Biochemist: The target is a peptidyl-prolyl cis-trans isomerase: MKKGQWQKALLALCTAGMILAAGCSQEKQGNQEKDKGEDSMNKATITMENGAKIHIQLDDEQAPITVENFVELVQDGFYDGLTFHRIEPGFVIQGGDPQGNGTGGPGHTIKGEFKANGVNNTISHERGVISMARAQDYDSAGSQFFITLDDAAFLDGQYAAFGTVDEESMEVVDAIVEQYLTGGKAPVMESIVMDD

The starting binder is a nanobody: EVQLLESGGGEVQPGGSLRLSCAASGFTVSLGIVSWYRQAPGKQREWVSVIILDFYTLYAESVKGRFTISRDNAKNTLYLQMSSLRAEDTAVYYCAKGLFENKKFRPEYWGQGTLVTVKP

Computed backbone of the complex, before any changes:
Amino acid sequence: MKKGQWQKALLALCTAGMILAAGCSQEKQGNQEKDKGEDSMNKATITMENGAKIHIQLDDEQAPITVENFVELVQDGFYDGLTFHRIEPGFVIQGGDPQGNGTGGPGHTIKGEFKANGVNNTISHERGVISMARAQDYDSAGSQFFITLDDAAFLDGQYAAFGTVDEESMEVVDAIVEQYLTGGKAPVMESIVMDD
Amino acid sequence: EVQLLESGGGEVQPGGSLRLSCAASGFTVSLGIVSWYRQAPGKQREWVSVIILDFYTLYAESVKGRFTISRDNAKNTLYLQMSSLRAEDTAVYYCAKGLFENKKFRPEYWGQGTLVTVKP
Repeated sequence: MKKGQWQKALLALCTAGMILAAGCSQEKQGNQEKDKGEDSMNKATITMENGAKIHIQLDDEQAPITVENFVELVQDGFYDGLTFHRIEPGFVIQGGDPQGNGTGGPGHTIKGEFKANGVNNTISHERGVISMARAQDYDSAGSQFFITLDDAAFLDGQYAAFGTVDEESMEVVDAIVEQYLTGGKAPVMESIVMDD
Repeated sequence: EVQLLESGGGEVQPGGSLRLSCAASGFTVSLGIVSWYRQAPGKQREWVSVIILDFYTLYAESVKGRFTISRDNAKNTLYLQMSSLRAEDTAVYYCAKGLFENKKFRPEYWGQGTLVTVKP
């Protein structure tokens, strides 16, 4: 429980006696669990047909089953060429259906990872949250997901939010919505890939 | 053109049941947000129920446990099954298609309504 104790002592010592070139680099070594090159299983990139990119940070601590399923589908190429078939301005965009009409999935379902189904998922559906679509059954999510365009906290505890989209990527999402409203064609996800 | 046509209203005894229908055209009901509203005599139109995200249903507190919203995607039709009807449920019932704006649902298109009368 006292890991932070030695860090505080190190900081004090660093200023007092460690004007050491390498020693002042407190790249301690310390915790290597957050290696950037090893985040590929936590991060994914959607590339739209027009080349625009949406970066997703996945949360496998809050929704481990959901993230594992999403990563498996991504690595299988399941989402490549699928669309955002449902666009509700001011609310969500929804995609990942191989049928393109809200009825399809990957041929299996997963447990719904949200509070109403007994899983303590605390991600709030603020703007820029990725979450699983489902049927009435709590354990009916398969492949379809939605990204919130604005706060939709009334979904909290009822849907399995499993990641976030940064604001720069949400500007891409907003542009997709605008283009759809003027052009009417369902936007195509050329690919979804895990980041290196 | 978006059009909504309600049907199924009528007179019913207290405790009775009715099923309202809303036939939609000009959009796919499963890809939009479609709601039921009602307006009692002399009162403001009030929200009753909505389906969002395919199957997630929400109800006004006054109708929970008595009313069920559903849809038939093949018929492009929204339904409201009403049971255990009470005098205060007397109203013209409307379906509405809308969107979210400023974190609130805002109806854009309305049907003409269907009258439900629950006898005293």

Where do they meet?

Structural biologist: Every structure and effect on binding here is computed, not measured. Numbering is sequential along each chain, without an antibody scheme. The target offers a hydrophobic surface made of F91 and F146 on strands, F154 and L155 on a helix, and Y159 on a loop. Its polar residues include R86, E88 and Q94 on strands, and Q136, D150 and D151 on loops. The binder's CDR1 lies by R86 and E88, CDR2 covers the hydrophobic surface, and CDR3 reaches from F91 to D151.

Biochemist: Would L53->W + F55->G bind more weakly than the starting design, or more strongly?

Structural biologist: More weakly, by prediction, so the start remains the incumbent, our best so far. In CDR2, L53 nestles among target F91, F146, L155 and Y159, while F55 rests on target A135 and Q136. The variant has no reliable pose. Tryptophan may be too bulky, or glycine may loosen the loop.

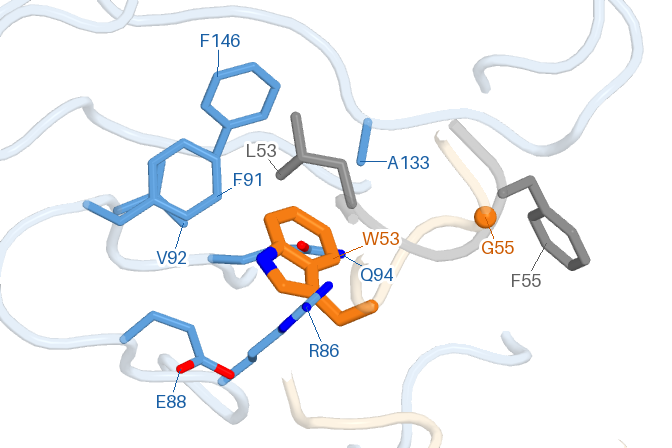
L53->W + F55->G overlaid on the earlier pose near target F91 and F146, with old side chains gray, new ones orange and target residues blue. Here and below, any dashes link polar atoms that lie close in one sampled model; only those that persist from model to model count as bonds in the text.

Biochemist: How does G32->S + I52->V affect recognition of the target?

Structural biologist: Predicted recognition improves, making this the incumbent. In CDR1, G32 only grazes target R86 and E88, whereas S32 makes a backbone hydrogen bond to E88. In CDR2, the smaller V52 keeps isoleucine's contact with target F91 but loses F154. The hydrogen bond may outweigh that loss, though neither substitution is tested alone.

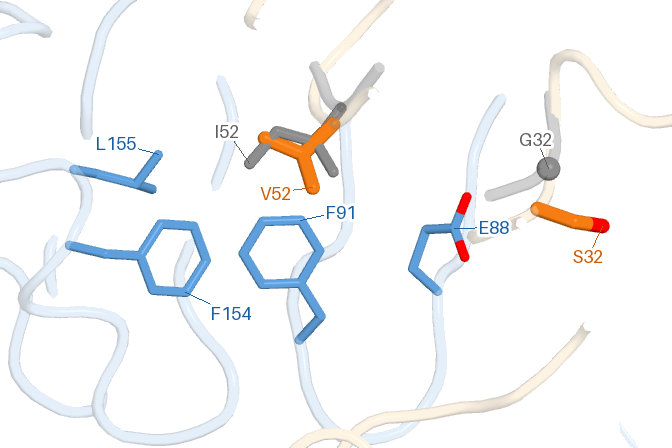
G32->S + I52->V with target E88, F91, F154 and L155.

Biochemist: Any binding benefit from F55->D + E101->V?

Structural biologist: Yes, a predicted benefit, and both carry forward. Where binder F55 lies against target A135 and Q136, D55 touches Q136 and hydrogen-bonds to its backbone, so a polar side chain may suit this loop. CDR3 position 101 has no steady target contact before or after. The pose also shifts, further blurring the credit.

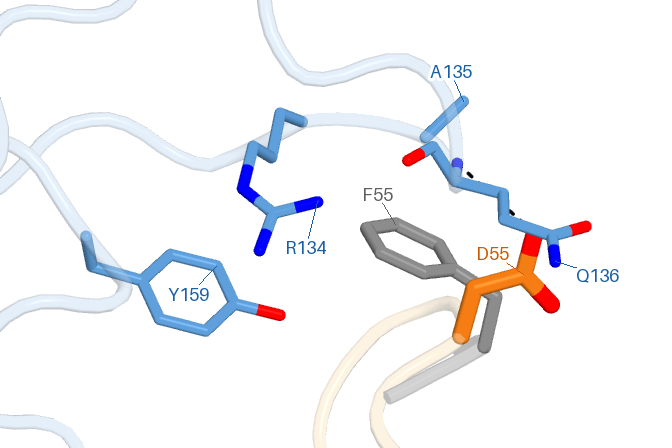
F55->D beside target R134, A135, Q136 and Y159.

Biochemist: Is Y56->R + F100->L likely to hurt the interaction?

Structural biologist: Yes, it is predicted to hurt badly. In the incumbent's CDR2, Y56 hydrogen-bonds to the backbone of target F154 and lies against L155, Q158 and Y159. In CDR3, F100 covers target G90 and F91. The variant cannot be placed confidently, plausibly because two aromatic rings leave a largely nonpolar surface and a charge arrives.

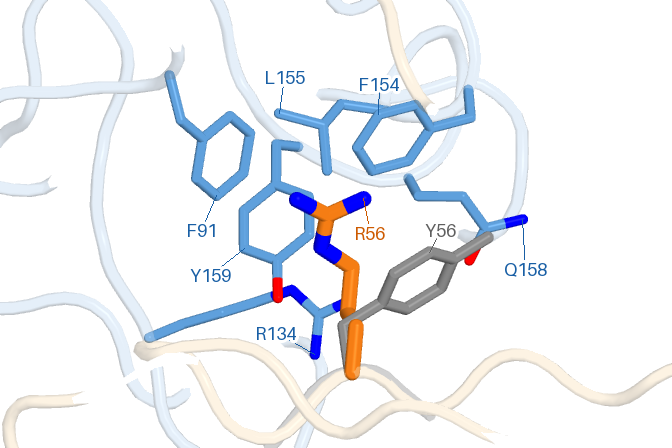
Y56->R overlaid on the earlier pose near target F154, L155, Q158 and Y159.

Biochemist: Would D54->E + G98->L weaken binding or strengthen it?

Structural biologist: Strengthen it greatly, the prediction says, and this becomes the incumbent. In CDR2, E54 keeps aspartate's salt bridge to target R86 and hydrogen bond to Q94. CDR3 position 98 makes no lasting target contact either way. The pose shifts, however: binder F100 gains target A152 and binder F105 gains F154, while binder L53 and K103 lose their packing against V92 and D150, respectively. The longer acid may let the binder settle differently, or leucine may shape CDR3.

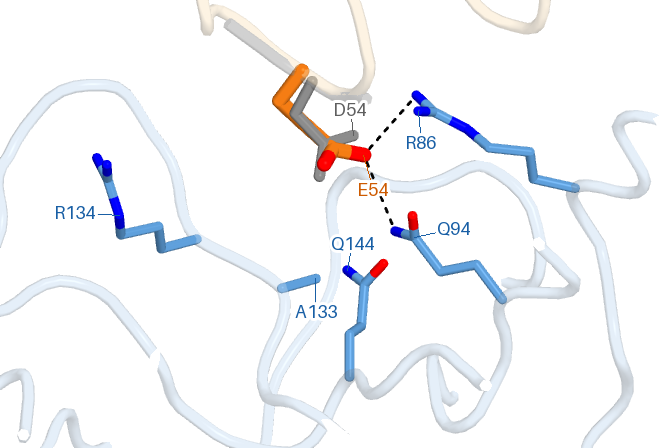
D54->E with target R86, Q94, A133, R134 and Q144.

Biochemist: What does L53->I + Y56->V do to recognition?

Structural biologist: Modelled recognition suffers severely. Binder I53 keeps leucine's hydrophobic partners and adds target A133, but its backbone hydrogen bond moves from target R86 to Y159. Binder V56 touches target R134 and Y159, giving up F154, L155 and Q158. Despite some new contacts elsewhere, binder E54 loses its salt bridge to R86. These beta-branched residues may seat CDR2 less favorably.

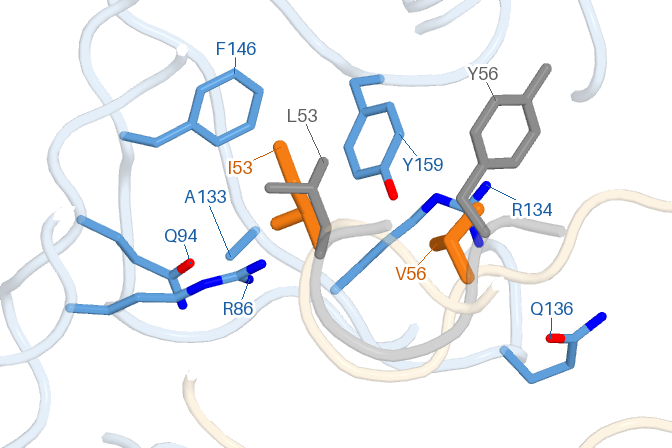
L53->I + Y56->V among target R86, A133, R134, F146 and Y159.

Biochemist: Is anything gained from L31->D + Y56->G?

Structural biologist: Nothing; it is a large predicted liability. The incumbent's L31, in CDR1, leans on target R86, and its Y56 spans target F154, L155, Q158 and Y159. No dependable pose emerges for the variant. Glycine removes the side chain from that broad patch, a plausible cause, though this pair cannot isolate it.

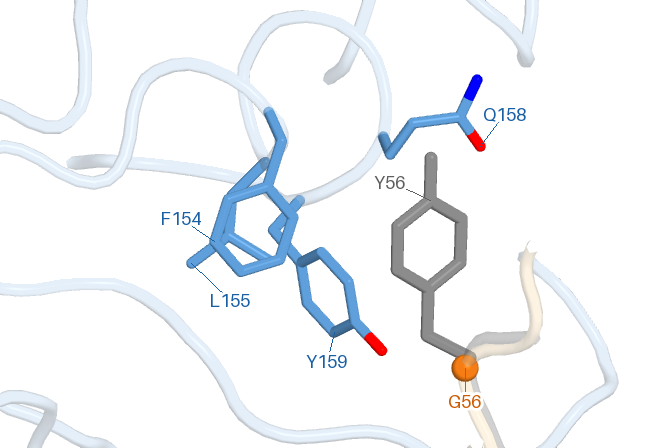
Y56->G overlaid on the earlier pose by target F154, L155, Q158 and Y159.

Biochemist: Should we expect N102->G + K103->G to harm the interaction?

Structural biologist: No, it is predicted to stay about the same, and the incumbent stands. In CDR3, N102 only brushes target D150, while G102 makes a backbone hydrogen bond to it. Binder G103 loses lysine's packing and salt bridge with target D151. Either the new bond compensates or that bridge contributes little, as is common on protein surfaces.

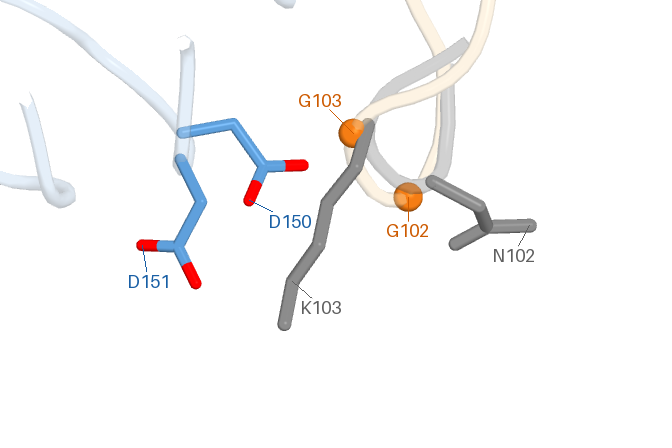
N102->G + K103->G beside target D150 and D151.

Biochemist: Would S32->K + F100->W bind more weakly than the incumbent, or more strongly?

Structural biologist: Probably neither; they are computed to be roughly equal, so the incumbent stays. Binder S32 by now scarcely reaches target E88, whereas K32 hydrogen-bonds to the backbone of target I87. Binder W100 retains target F91, A152 and F154, drops G90, and trades packing against D151 for a hydrogen bond to its backbone. Binder L53 loses its backbone bond to target R86. A larger aromatic seems acceptable at position 100.

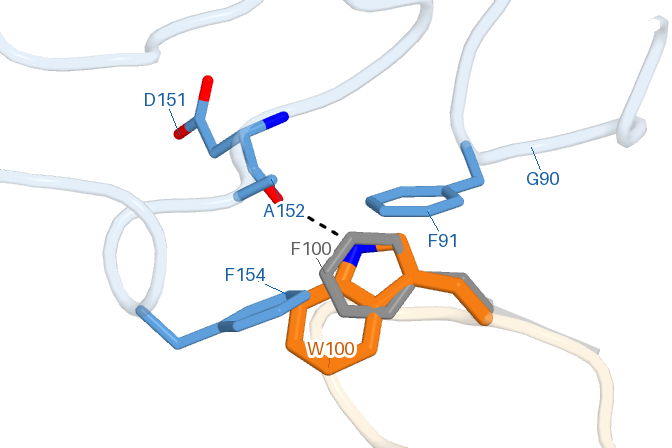
F100->W with target G90, F91, D151, A152 and F154.

Biochemist: How does recognition respond to L31->D + Y56->L?

Structural biologist: It looks essentially the same in the prediction, and neither substitution is kept. Binder D31 contacts target R86 as leucine does. Binder L56 holds target F154, Q158 and Y159 but loses L155, and binder F100 slips off target G90. Since D31 also accompanies the much poorer glycine variant, the difference points to position 56, where a sizeable hydrophobic side chain apparently does much of tyrosine's job.

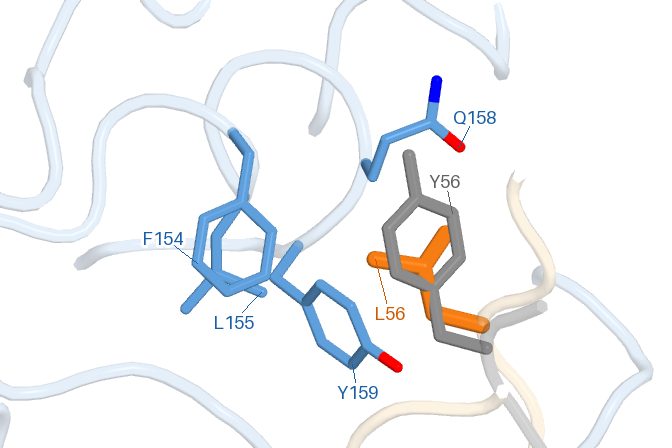
Y56->L against target F154, L155, Q158 and Y159.

Biochemist: Does binding benefit from I33->E + E54->Y?

Structural biologist: No, it is expected to suffer heavily. In the incumbent, CDR1's I33 sits against target F91, and binder E54 pairs with target R86 and Q94. The variant's placement is uncertain, but an acid beside a phenyl ring and the loss of arginine's charge partner could each be costly.

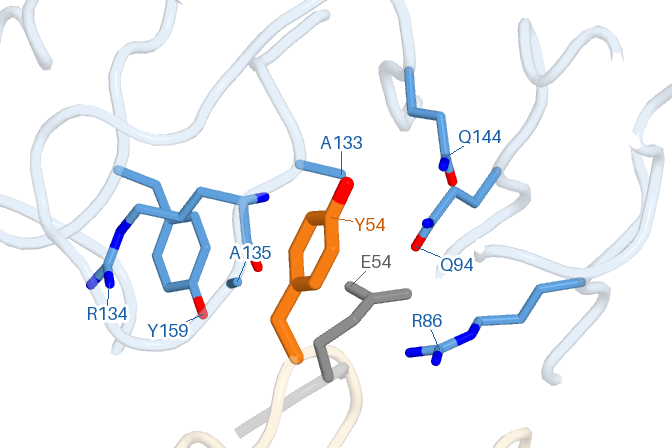
E54->Y overlaid on the earlier pose near target R86, Q94 and R134.

Biochemist: Is D55->Q + F105->I likely to damage the interaction?

Structural biologist: Yes, the predicted damage is large. Binder Q55 still touches target Q136, and I105, in CDR3, still touches target F154. Binder Y56 loses F154, while binder K103 gains a backbone hydrogen bond to target D150. Poorer aromatic packing around F154 may contribute, but these modest changes do not explain so large a drop.

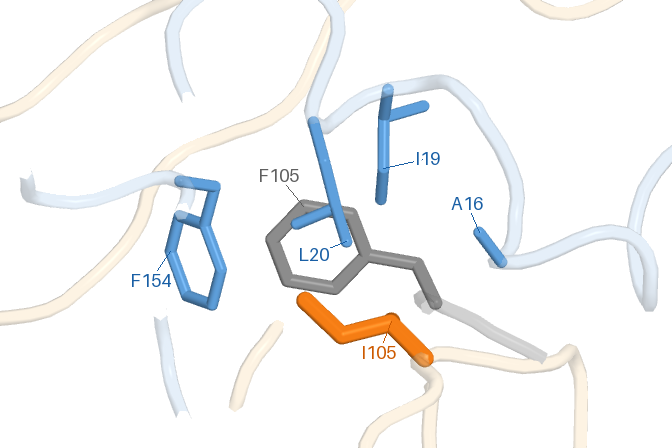
F105->I, with the old binder overlaid on the new pose, near target A16, I19, L20 and F154.

Biochemist: Weaker or stronger with Y56->L + F105->Y?

Structural biologist: Far weaker, by prediction. The pose shifts, and binder L56 keeps only target F154 from tyrosine's patch. Binder Y105 leaves F154 to hydrogen-bond with the backbone of target P89. Binder I33 and F100 both lose target F91, and F100 exchanges A152 for P89. Because L56 is tolerated alongside D31, suspicion falls on the new hydroxyl at 105, or on the combination.

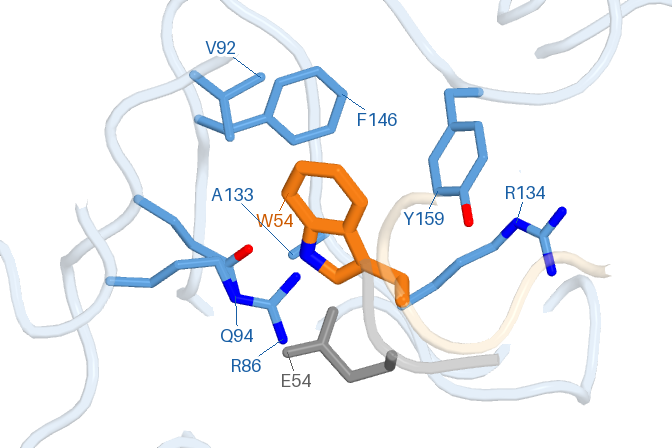
E54->W overlaid on the earlier pose near target R86, Q94 and F146.

Biochemist: Before taking that pair further, what about E54->W + F100->L, which precedes it in the series?

Structural biologist: Predicted recognition suffers greatly, with no trustworthy pose. Tryptophan cannot replace binder E54's salt bridge to target R86 and may crowd Q94, echoing the tyrosine variant. Leucine offers less surface than binder F100, which spans target G90, F91, D151, A152 and F154. Either could be responsible. Neither this variant nor Y56->L + F105->Y displaces the incumbent.

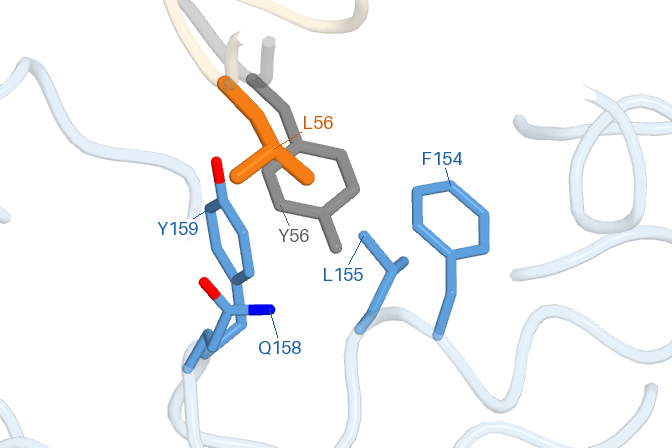
Y56->L, with the old binder overlaid on the new pose, by target F154, L155, Q158 and Y159.

Biochemist: Any benefit from N102->R + K103->T?

Structural biologist: No predicted benefit and no harm, so the incumbent remains. Binder R102, like asparagine, hardly reaches target D150. Binder T103 stays against target D151 without lysine's salt bridge, again suggesting that this charge pair is dispensable.

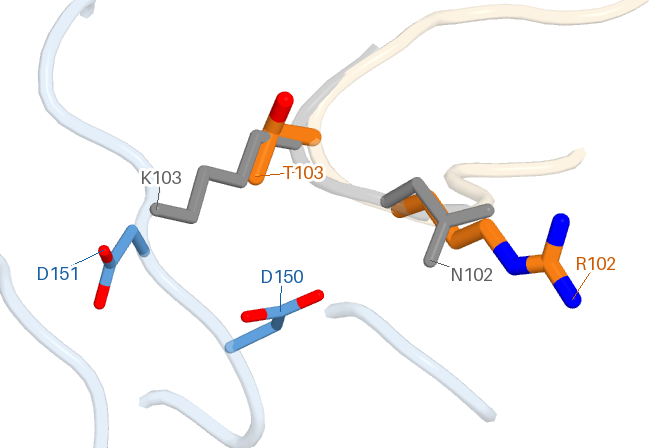
N102->R + K103->T beside target D150 and D151.

Biochemist: Would S32->N + Y56->E hurt the interaction?

Structural biologist: Yes, severely, according to the prediction, and no convincing pose remains. Binder S32 merely skims target E88, so it has little contact to lose. Replacing binder Y56 with glutamate would put a charge against target F154, L155 and Y159, which seems the likelier problem.

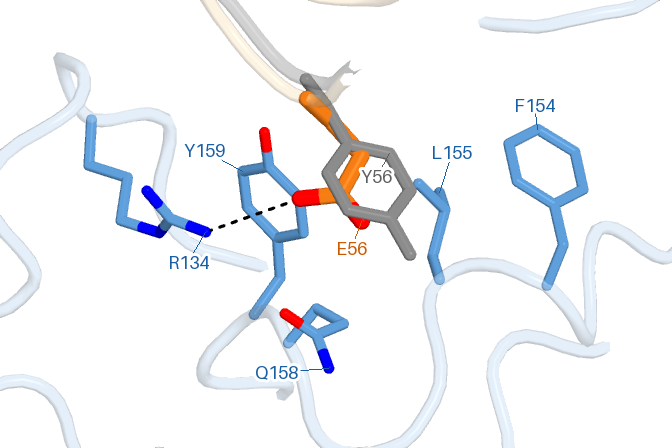
Y56->E with target R134, F154, L155, Q158 and Y159.

Biochemist: Would L31->I + F100->L bind more weakly or more strongly?

Structural biologist: Much more weakly, as modelled. Binder I31 preserves the contact with target R86. Binder L100 keeps target G90 and F91 but no longer reaches D151, A152 or F154. Every variant containing L100 fares much worse, suggesting that the ring's reach matters, although that substitution never appears alone.

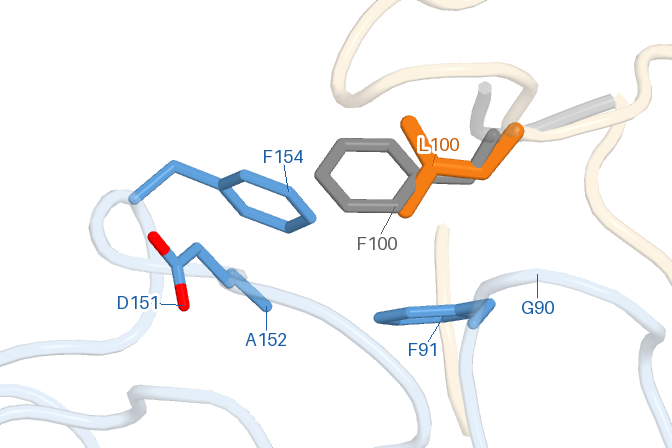
F100->L with target G90, F91, D151, A152 and F154.

Biochemist: Which design is best overall?

Structural biologist: The one carrying G32->S + I52->V + D54->E + F55->D + G98->L + E101->V, predicted to bind far better than the start: EVQLLESGGGEVQPGGSLRLSCAASGFTVSLSIVSWYRQAPGKQREWVSVIVLEDYTLYAESVKGRFTISRDNAKNTLYLQMSSLRAEDTAVYYCAKLLFVNKKFRPEYWGQGTLVTVKP

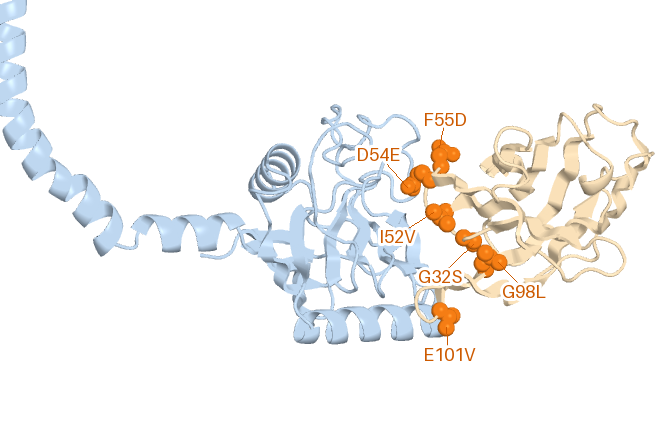
The final complex, with the target pale blue, the binder pale orange and side chains that differ from the start as orange spheres.

Biochemist: What does this target want from a binder?

Structural biologist: The predictions favor broad hydrophobic coverage beside an acidic anchor. Binder E54 pairs with target R86 and Q94, and the backbones of binder S30 and L53 also hold R86. Binder I33, V52 and L53 gather around target F91, with L53 extending to F146, L155 and Y159. Tyrosine at binder position 56, an aromatic at 100 and phenylalanine at 105 surround target F154, though leucine can serve at 56 in one pairing. Aspartate at 55 suits the target's Q136 loop, while binder positions 31, 102 and 103 look more forgiving.

With the caution that every substitution comes paired, the predictions disfavor glycine, valine or a charge at 56, aromatics at 54, leucine at 100, an acid at 33, and the replacements tried for L53 and F105.